Scientist: The target is a GIY-YIG domain-containing protein from the Patescibacteria group, possibly just one domain of it, and the binder is a nanobody.

Target: MFYVYILRTTANTLYSGQTNNLKRRVEEHATLGGRASKYIKRFLGCKLVYYEIWPTRSKAMRREIELKKLSHIEKETLIKQNQIPLTNF

Starting nanobody: QVQLVESGGGLVQAGGSLRLSCAASGSISGIPLDGWYRQAPGKQRELVAAIDDDGVSDYADSVKGRFTISRDNAKNTVYLQMNSLKPGDTAVYYCNLQQRSGLLFIGYWGQGTQVTVSS

A model of the two together, with the target as the first chain:
């Protein structure tokens, strides 16, 4: 199972990524340690605000590329329109 | 607007089978992404199975070989066949549908159906 996700930084910017373990990746970004990206480390933490599930890695990678093409407003629309349960992420 | 209605839950003995249905109605265009989730009391909602717009499926490790997701595009209905049920499968089961609109998705959730597996 593969996840394509969006994080919101403390500066209210939106970062997208892909992982096969969303819980671990969110924990890494929240603590600013381990394998957090250089972008996320710059902003002192972040919250999960959106994710999609793709059965294959290749589709998840293609979808991540699509998400990176979205404007900030388009990412906000995506988050608003999906109401994904984000409990304890 | 899309509405989702789950059905097929109930009480079953361990080792038994159930088939869940998620019927979608409303303005559906294209072939969506679909998933089944479950939430046991006091636990986080977890993914059980997913099926993409090409019909490729994958499963959580805890249900692989026992559960099968399938989709009937003509009926706008997604199924979860659950075999060899265990007490640990007891949960409320939710379906999720994500409809593509350009580079965006619009997501919908059902209200859930209870599955209870007695030992």
């Amino acid at each position: 199972m593969f996840y394509v996700y969006i994080l919101r930084t403390t500066a209210n910017t939106l970062y997208s990524g892909q992982t096969n373990n969303l819980k671990r990746r969110v924990e890494e970004h929240a603590t600013l340690g381990g394998r957090a990206s250089k972008y996320i480390k710059r902003f002192l933490g972040c919250k999960l605000v959106y994710y999609e599930i793709w059965p294959t890695r290749s589709k998840a990678m293609r979808r991540e590329i699509e998400l990176k093409k979205l404007s900030h407003i388009e990412k906000e629309t995506l988050i608003k329109q999906n109401q994904i349960p984000l409990t304890n992420f | 607007q899309v509405q989702l209605v789950e059905s097929g839950g109930g009480l079953v003995q361990a080792g038994g089978s159930l088939r869940l249905s998620c019927a979608a109605s409303g303005s559906i265009s294209g072939i969506p992404l679909d998933g089944w989730y479950r939430q046991a009391p006091g636990k986080q909602r977890e993914l059980v199975a997913a099926i993409d717009d090409d019909g490729v499926s994958d499963y959580a490790d805890s249900v692989k070989g026992r559960f099968t997701i399938s989709r009937d595009n003509a009926k706008n209905t997604v199924y979860l066949q659950m075999n060899s049920l265990k007490p640990g499968d007891t949960a409320v089961y939710y379906c999720n549908l994500q409809q593509r609109s350009g580079l965006l998705f619009i997501g919908y959730w059902g209200q859930g159906t209870q599955v209870t597996v007695s030992s």

What is the site like?

Colleague: Numbering each chain sequentially, the target offers a hydrophobic patch of Met1, Ile53, Trp54 and Pro55, helices bearing Lys59, Arg63 and Glu66, and a stretch from Leu70 to Asn88. The nanobody's CDR1 and CDR2 cover the patch, while CDR3 reaches from Trp54 to Asn82. All structures and outcomes here are computed, not measured.

Scientist: What do L103W and I106L do in CDR3?

Colleague: The modelled interface deteriorates. Trp103 leaves the target's Glu66 for Glu74, Thr77 and Leu78, which the binder's Leu104 already covers, and Leu104 loses Leu70. Crowding is plausible, though Leu106, still against Gln81, may contribute. The starting design remains the parent sequence.

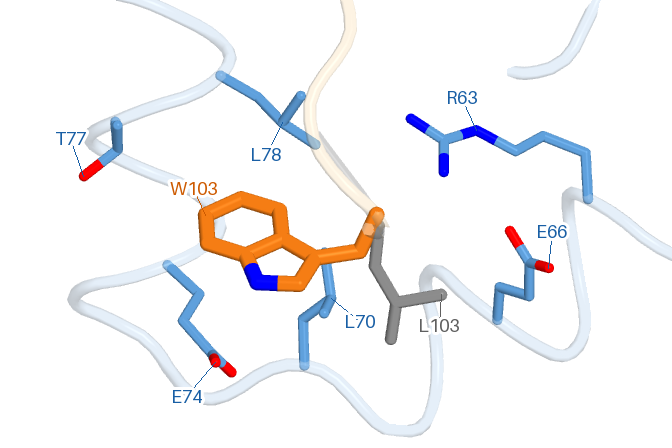
L103W near the target's Arg63, Glu66, Leu70 and Leu78, with the old side chain gray, the new one orange and target residues blue. Each close-up shows one of several predicted models, with close polar atoms joined by dashes; the description keeps to bonds found in a majority of the models.

Scientist: And Y59F in CDR2?

Colleague: The modelled interface is essentially unchanged, so the parent sequence stays. Either ring only grazes the target's Met1, suggesting the hydroxyl matters little.

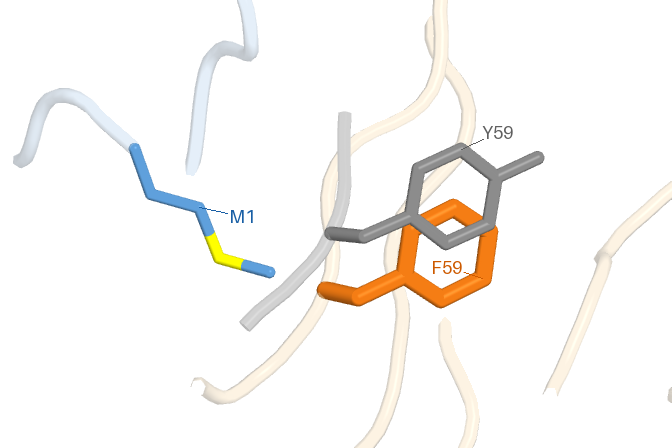
Y59F beside the target's Met1.

Scientist: What about S57K, nearby?

Colleague: It makes the modelled interface deteriorate and is dropped. Serine and lysine both just brush the target's Pro55, so the contacts don't explain why.

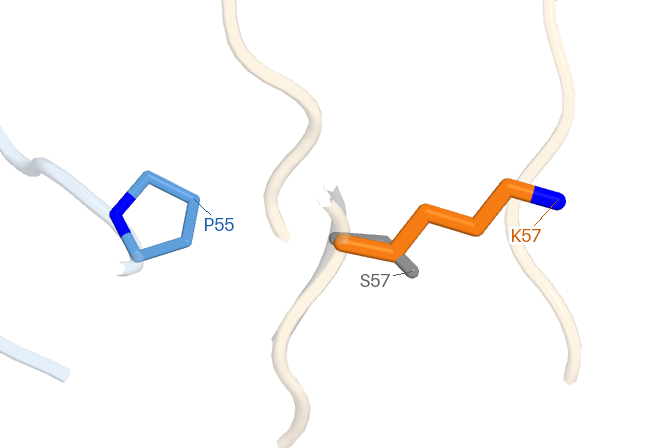
S57K beside the target's Pro55.

Scientist: Suppose Y59F comes with F105L, I106R and G107T?

Colleague: The modelled interface improves, and this variant becomes the parent sequence. Thr107 keeps glycine's backbone hydrogen bond to the target's Asn82 and adds packing and another hydrogen bond there, though the backbone bond to Gln81 goes. Leu105 holds Arg63 but gives up Glu52 and Trp54, Arg106 scarcely reaches Gln81, and Phe59 stays peripheral. Threonine's fit is a plausible cause, but no substitution is isolated.

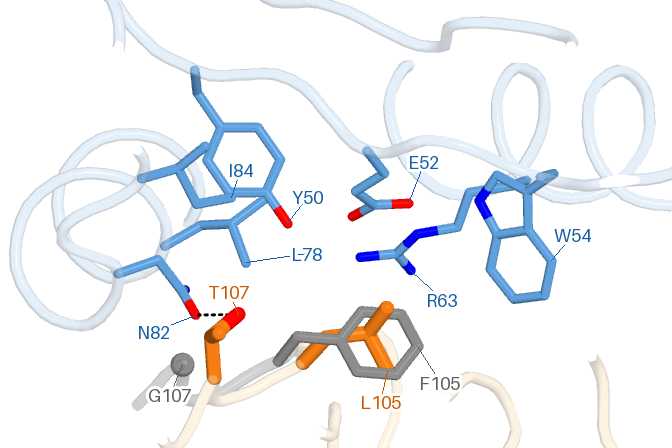
F105L and G107T with the target's Glu52, Trp54, Arg63 and Asn82.

Scientist: How do L33Y and S57L fare?

Colleague: The modelled interface deteriorates sharply, and both are discarded. In the parent sequence, CDR1's Leu33 rests on the target's Trp54 and Ser57 skims Pro55. The variant cannot be placed reliably, so whether either larger side chain crowds that patch is uncertain.

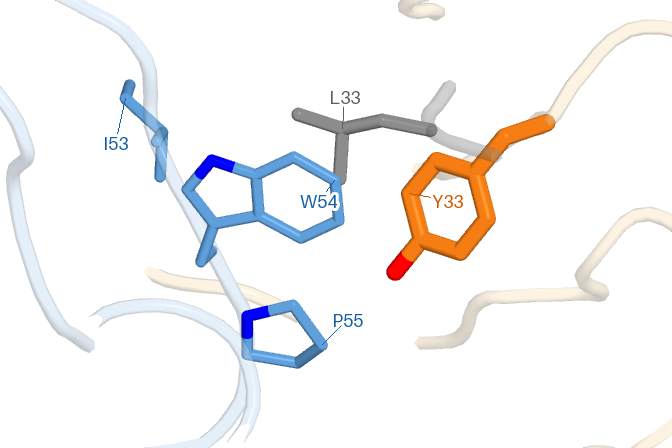
L33Y with the target's Ile53, Trp54 and Pro55.

Scientist: What happens with D58V in CDR2?

Colleague: Here the modelled interface improves, giving a new parent sequence. Valine gives up aspartate's hydrogen bond to the target's Met1 backbone but still lies against Met1 and Pro55, and the binder's Leu33 and Val56 now reach Pro55 too. This greasy surface probably suits a small hydrophobic group better than a carboxylate, which is costly to strip of water.

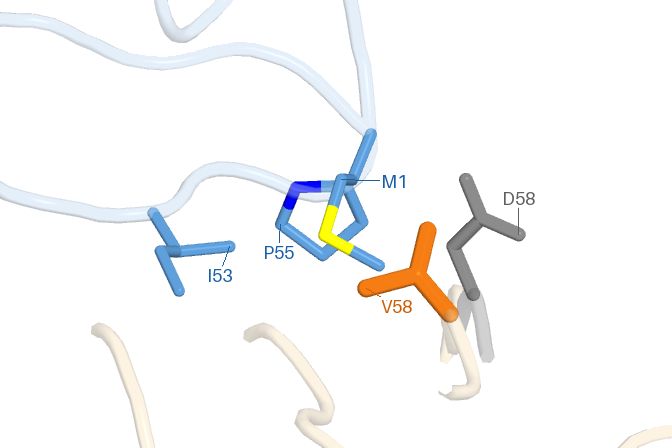
D58V with the target's Met1, Ile53 and Pro55.

Scientist: What about P32A, V58D, L105I and T107G together?

Colleague: The modelled interface deteriorates, so none is kept. Asp58 regains its bond to the target's Met1, while Gly107 retains only the backbone bond to Asn82. Ala32 still meets Trp54, and Ile105 adds a contact with it. Reversing two substitutions from earlier gains may explain the decline, though the four cannot be separated.

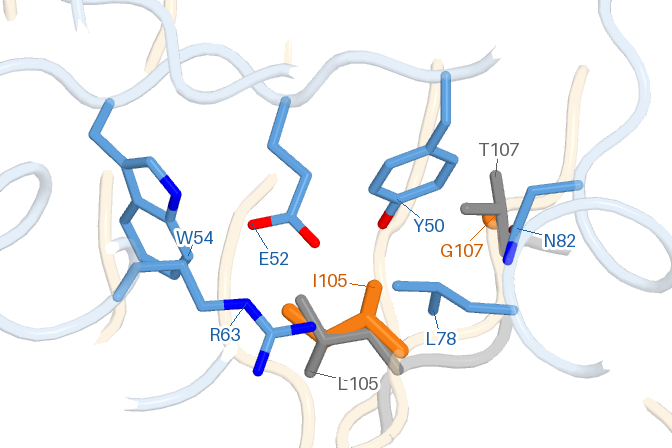
L105I and T107G with the target's Trp54, Arg63 and Asn82.

Scientist: And L33F, V56T, F59Y and L105K?

Colleague: A large deterioration of the modelled interface rules this variant out. Phe33 moves from the target's Trp54 and Pro55 to Ile53, Thr56 keeps only Pro55, and Tyr59 has no lasting contact. Lys105 trades Arg63 for Glu52, perhaps following charge, and the binder's Asp53 loses its salt bridge to Lys59. Any of these could contribute.

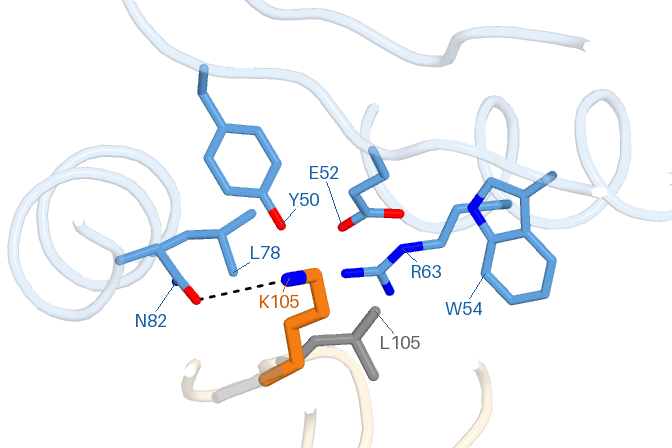
L105K with the target's Glu52, Arg63 and Asn82.

Scientist: What comes of D52W, D54Y, V58M and L104D?

Colleague: The modelled interface deteriorates badly, and the parent sequence stands. The nanobody shifts, with Trp52, Tyr54 and Met58 settling on the hydrophobic patch. Two salt bridges to the target's Lys59 vanish, and Asp104 abandons leucine's contacts with Leu70, Glu74 and Leu78. The new packing apparently cannot replace both footholds.

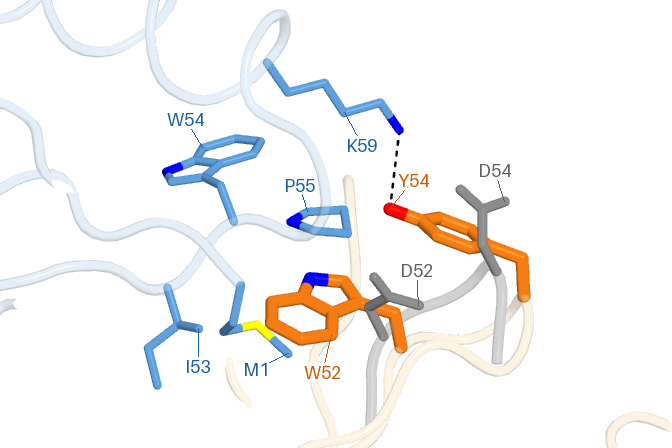
D52W and D54Y near the target's Trp54, Pro55 and Lys59, with the old binder laid onto the new pose.

Scientist: How about A50V with L105F?

Colleague: With this pair the modelled interface improves, and both enter the parent sequence. In CDR2, Ala50 has no consistent contact, whereas Val50 reaches the target's Ile53 and Pro55. Phe105 recovers Glu52 and Trp54 while keeping Arg63. Both plausibly fill space with nonpolar surface, but their shares are unknown.

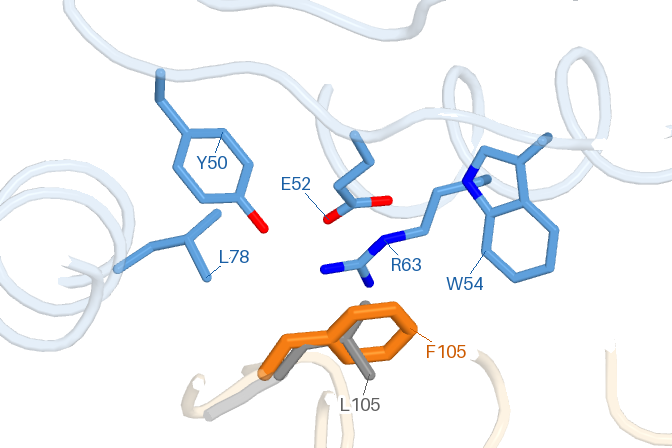
L105F with the target's Glu52, Trp54 and Arg63.

Scientist: What does D54K do?

Colleague: The modelled interface holds about level, and Asp54 is retained. Lysine forfeits the salt bridge and hardly meets the target's Lys59. The binder's Asp52 and Asp53 still pair with that residue, which probably makes this bridge dispensable.

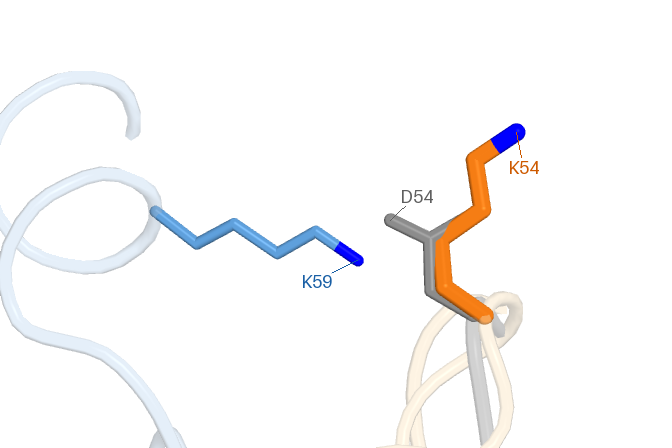
D54K beside the target's Lys59.

Scientist: And S57L with L104F?

Colleague: The modelled interface deteriorates greatly, so neither is adopted. Phe104 trades the target's Leu70 and Glu74 for Leu78, keeping Thr77, and Leu57 finds no stable partner. The nanobody shifts, and its framework loses contacts with Pro85 and Thr87. The ring may fit poorly, but S57L also appears in an earlier steep decline.

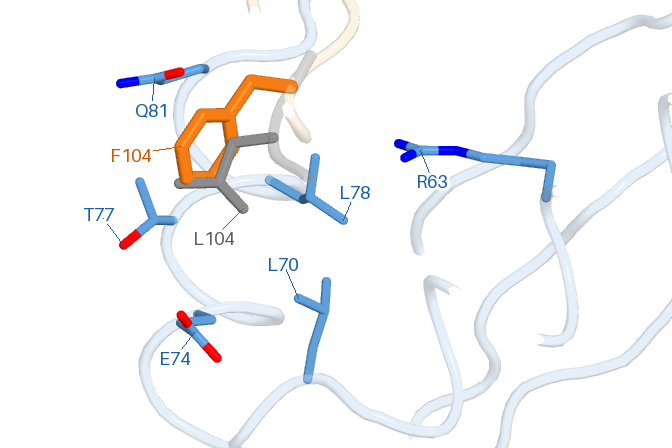
L104F with the target's Leu70, Glu74, Thr77 and Leu78.

Scientist: What about L103D and T107F?

Colleague: They leave the modelled interface much as it is and are not carried forward. Asp103 loses the target's Leu70 and sits close to the like-charged Glu66. Phe107 gives up one hydrogen bond to Asn82 but gains packing on Tyr50 and Ile84. A loss and a gain may cancel, and both backbone hydrogen bonds survive.

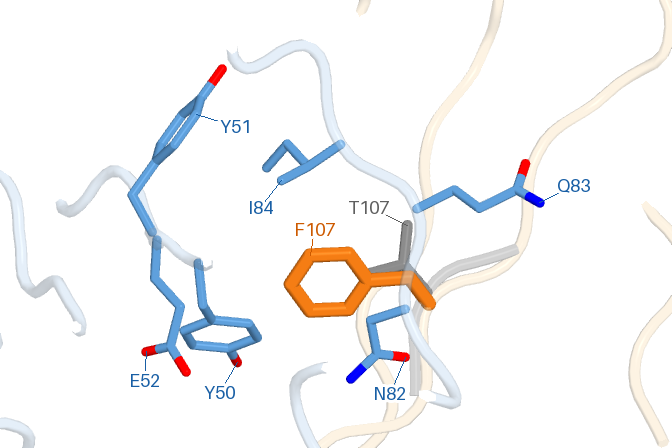
T107F with the target's Tyr50, Asn82 and Ile84.

Scientist: How does P32F in CDR1 fare?

Colleague: The modelled interface deteriorates steeply, so proline stays. Both residues lie against the target's Trp54, and the small contact changes elsewhere don't account for the drop. Proline may help shape the loop, or phenylalanine may be too large.

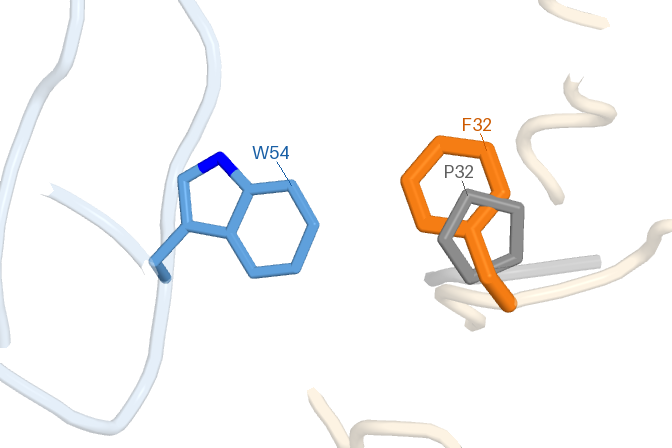
P32F beside the target's Trp54.

Scientist: And L104M?

Colleague: There is no real change in the modelled interface, and leucine remains. Methionine keeps the target's Leu70, Glu74 and Thr77 and adds Leu78, so a flexible hydrophobic chain seems to serve equally well.

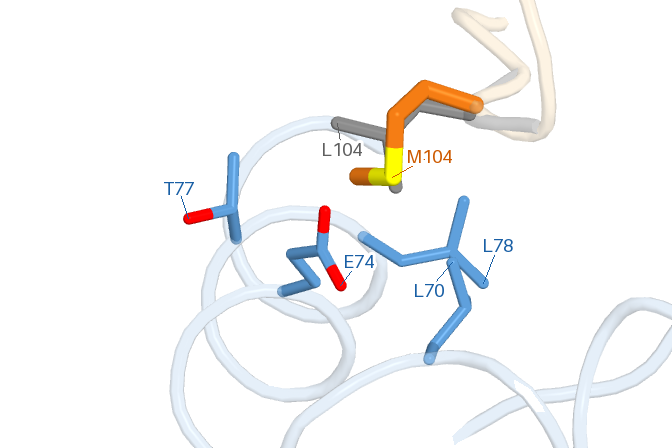
L104M with the target's Leu70, Glu74, Thr77 and Leu78.

Scientist: What do V58I, F59S, F105Y and T107V do?

Colleague: The modelled interface deteriorates by a wide margin, and the variant is set aside. Tyr105 loses the target's Glu52, and Val107 lacks threonine's extra hydrogen bond to Asn82. Ile58 and Ser59 keep their predecessors' contacts, but the binder's Val50 loses Pro55. Several small misfits may add up.

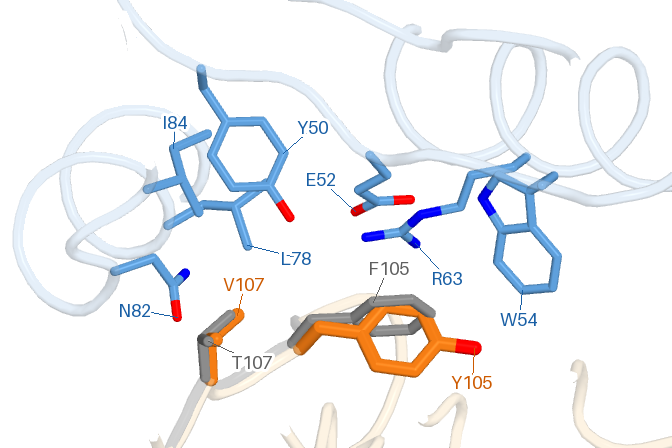
F105Y and T107V with the target's Glu52, Trp54, Arg63 and Asn82.

Scientist: Which design is best overall?

Colleague: The one carrying A50V, D58V, Y59F, I106R and G107T, with Phe105 restored. Its modelled interface is confidently predicted and improves greatly on the start.

Final nanobody: QVQLVESGGGLVQAGGSLRLSCAASGSISGIPLDGWYRQAPGKQRELVAVIDDDGVSVFADSVKGRFTISRDNAKNTVYLQMNSLKPGDTAVYYCNLQQRSGLLFRTYWGQGTQVTVSS

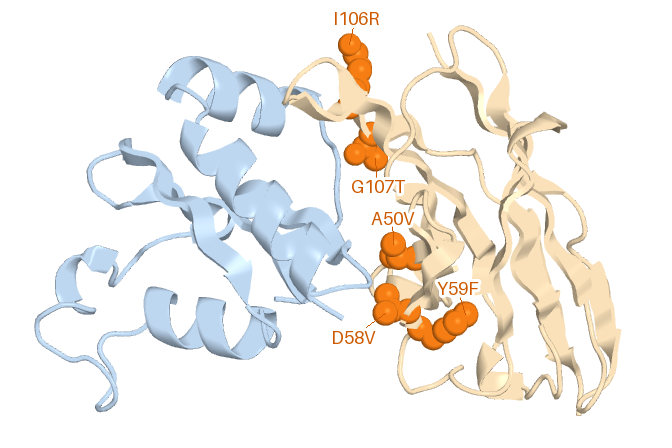
The whole final complex, with the target pale blue, the binder pale orange and side chains that differ from the start as orange spheres.

Scientist: So what does this target want from a binder?

Colleague: The predictions favor compact hydrophobic side chains on its Met1, Ile53, Trp54 and Pro55: the binder's Pro32, Leu33, Val50 and, most clearly, Val58. They favor acidic partners for the target's Lys59, though the binder's Asp54 can be spared. In CDR3, they favor leucine or methionine at 104 against Leu70 and Thr77, phenylalanine at 105 across Trp54 and Arg63, and Thr107 hydrogen bonding to Asn82, although the evidence for those last two comes from combined substitutions.

They argue against phenylalanine at binder position 32, lysine at 57 and aspartate at 58. Less certainly, since other substitutions accompany them, they disfavor aromatic rings at 33, leucine at 57, and aspartate or phenylalanine at 104.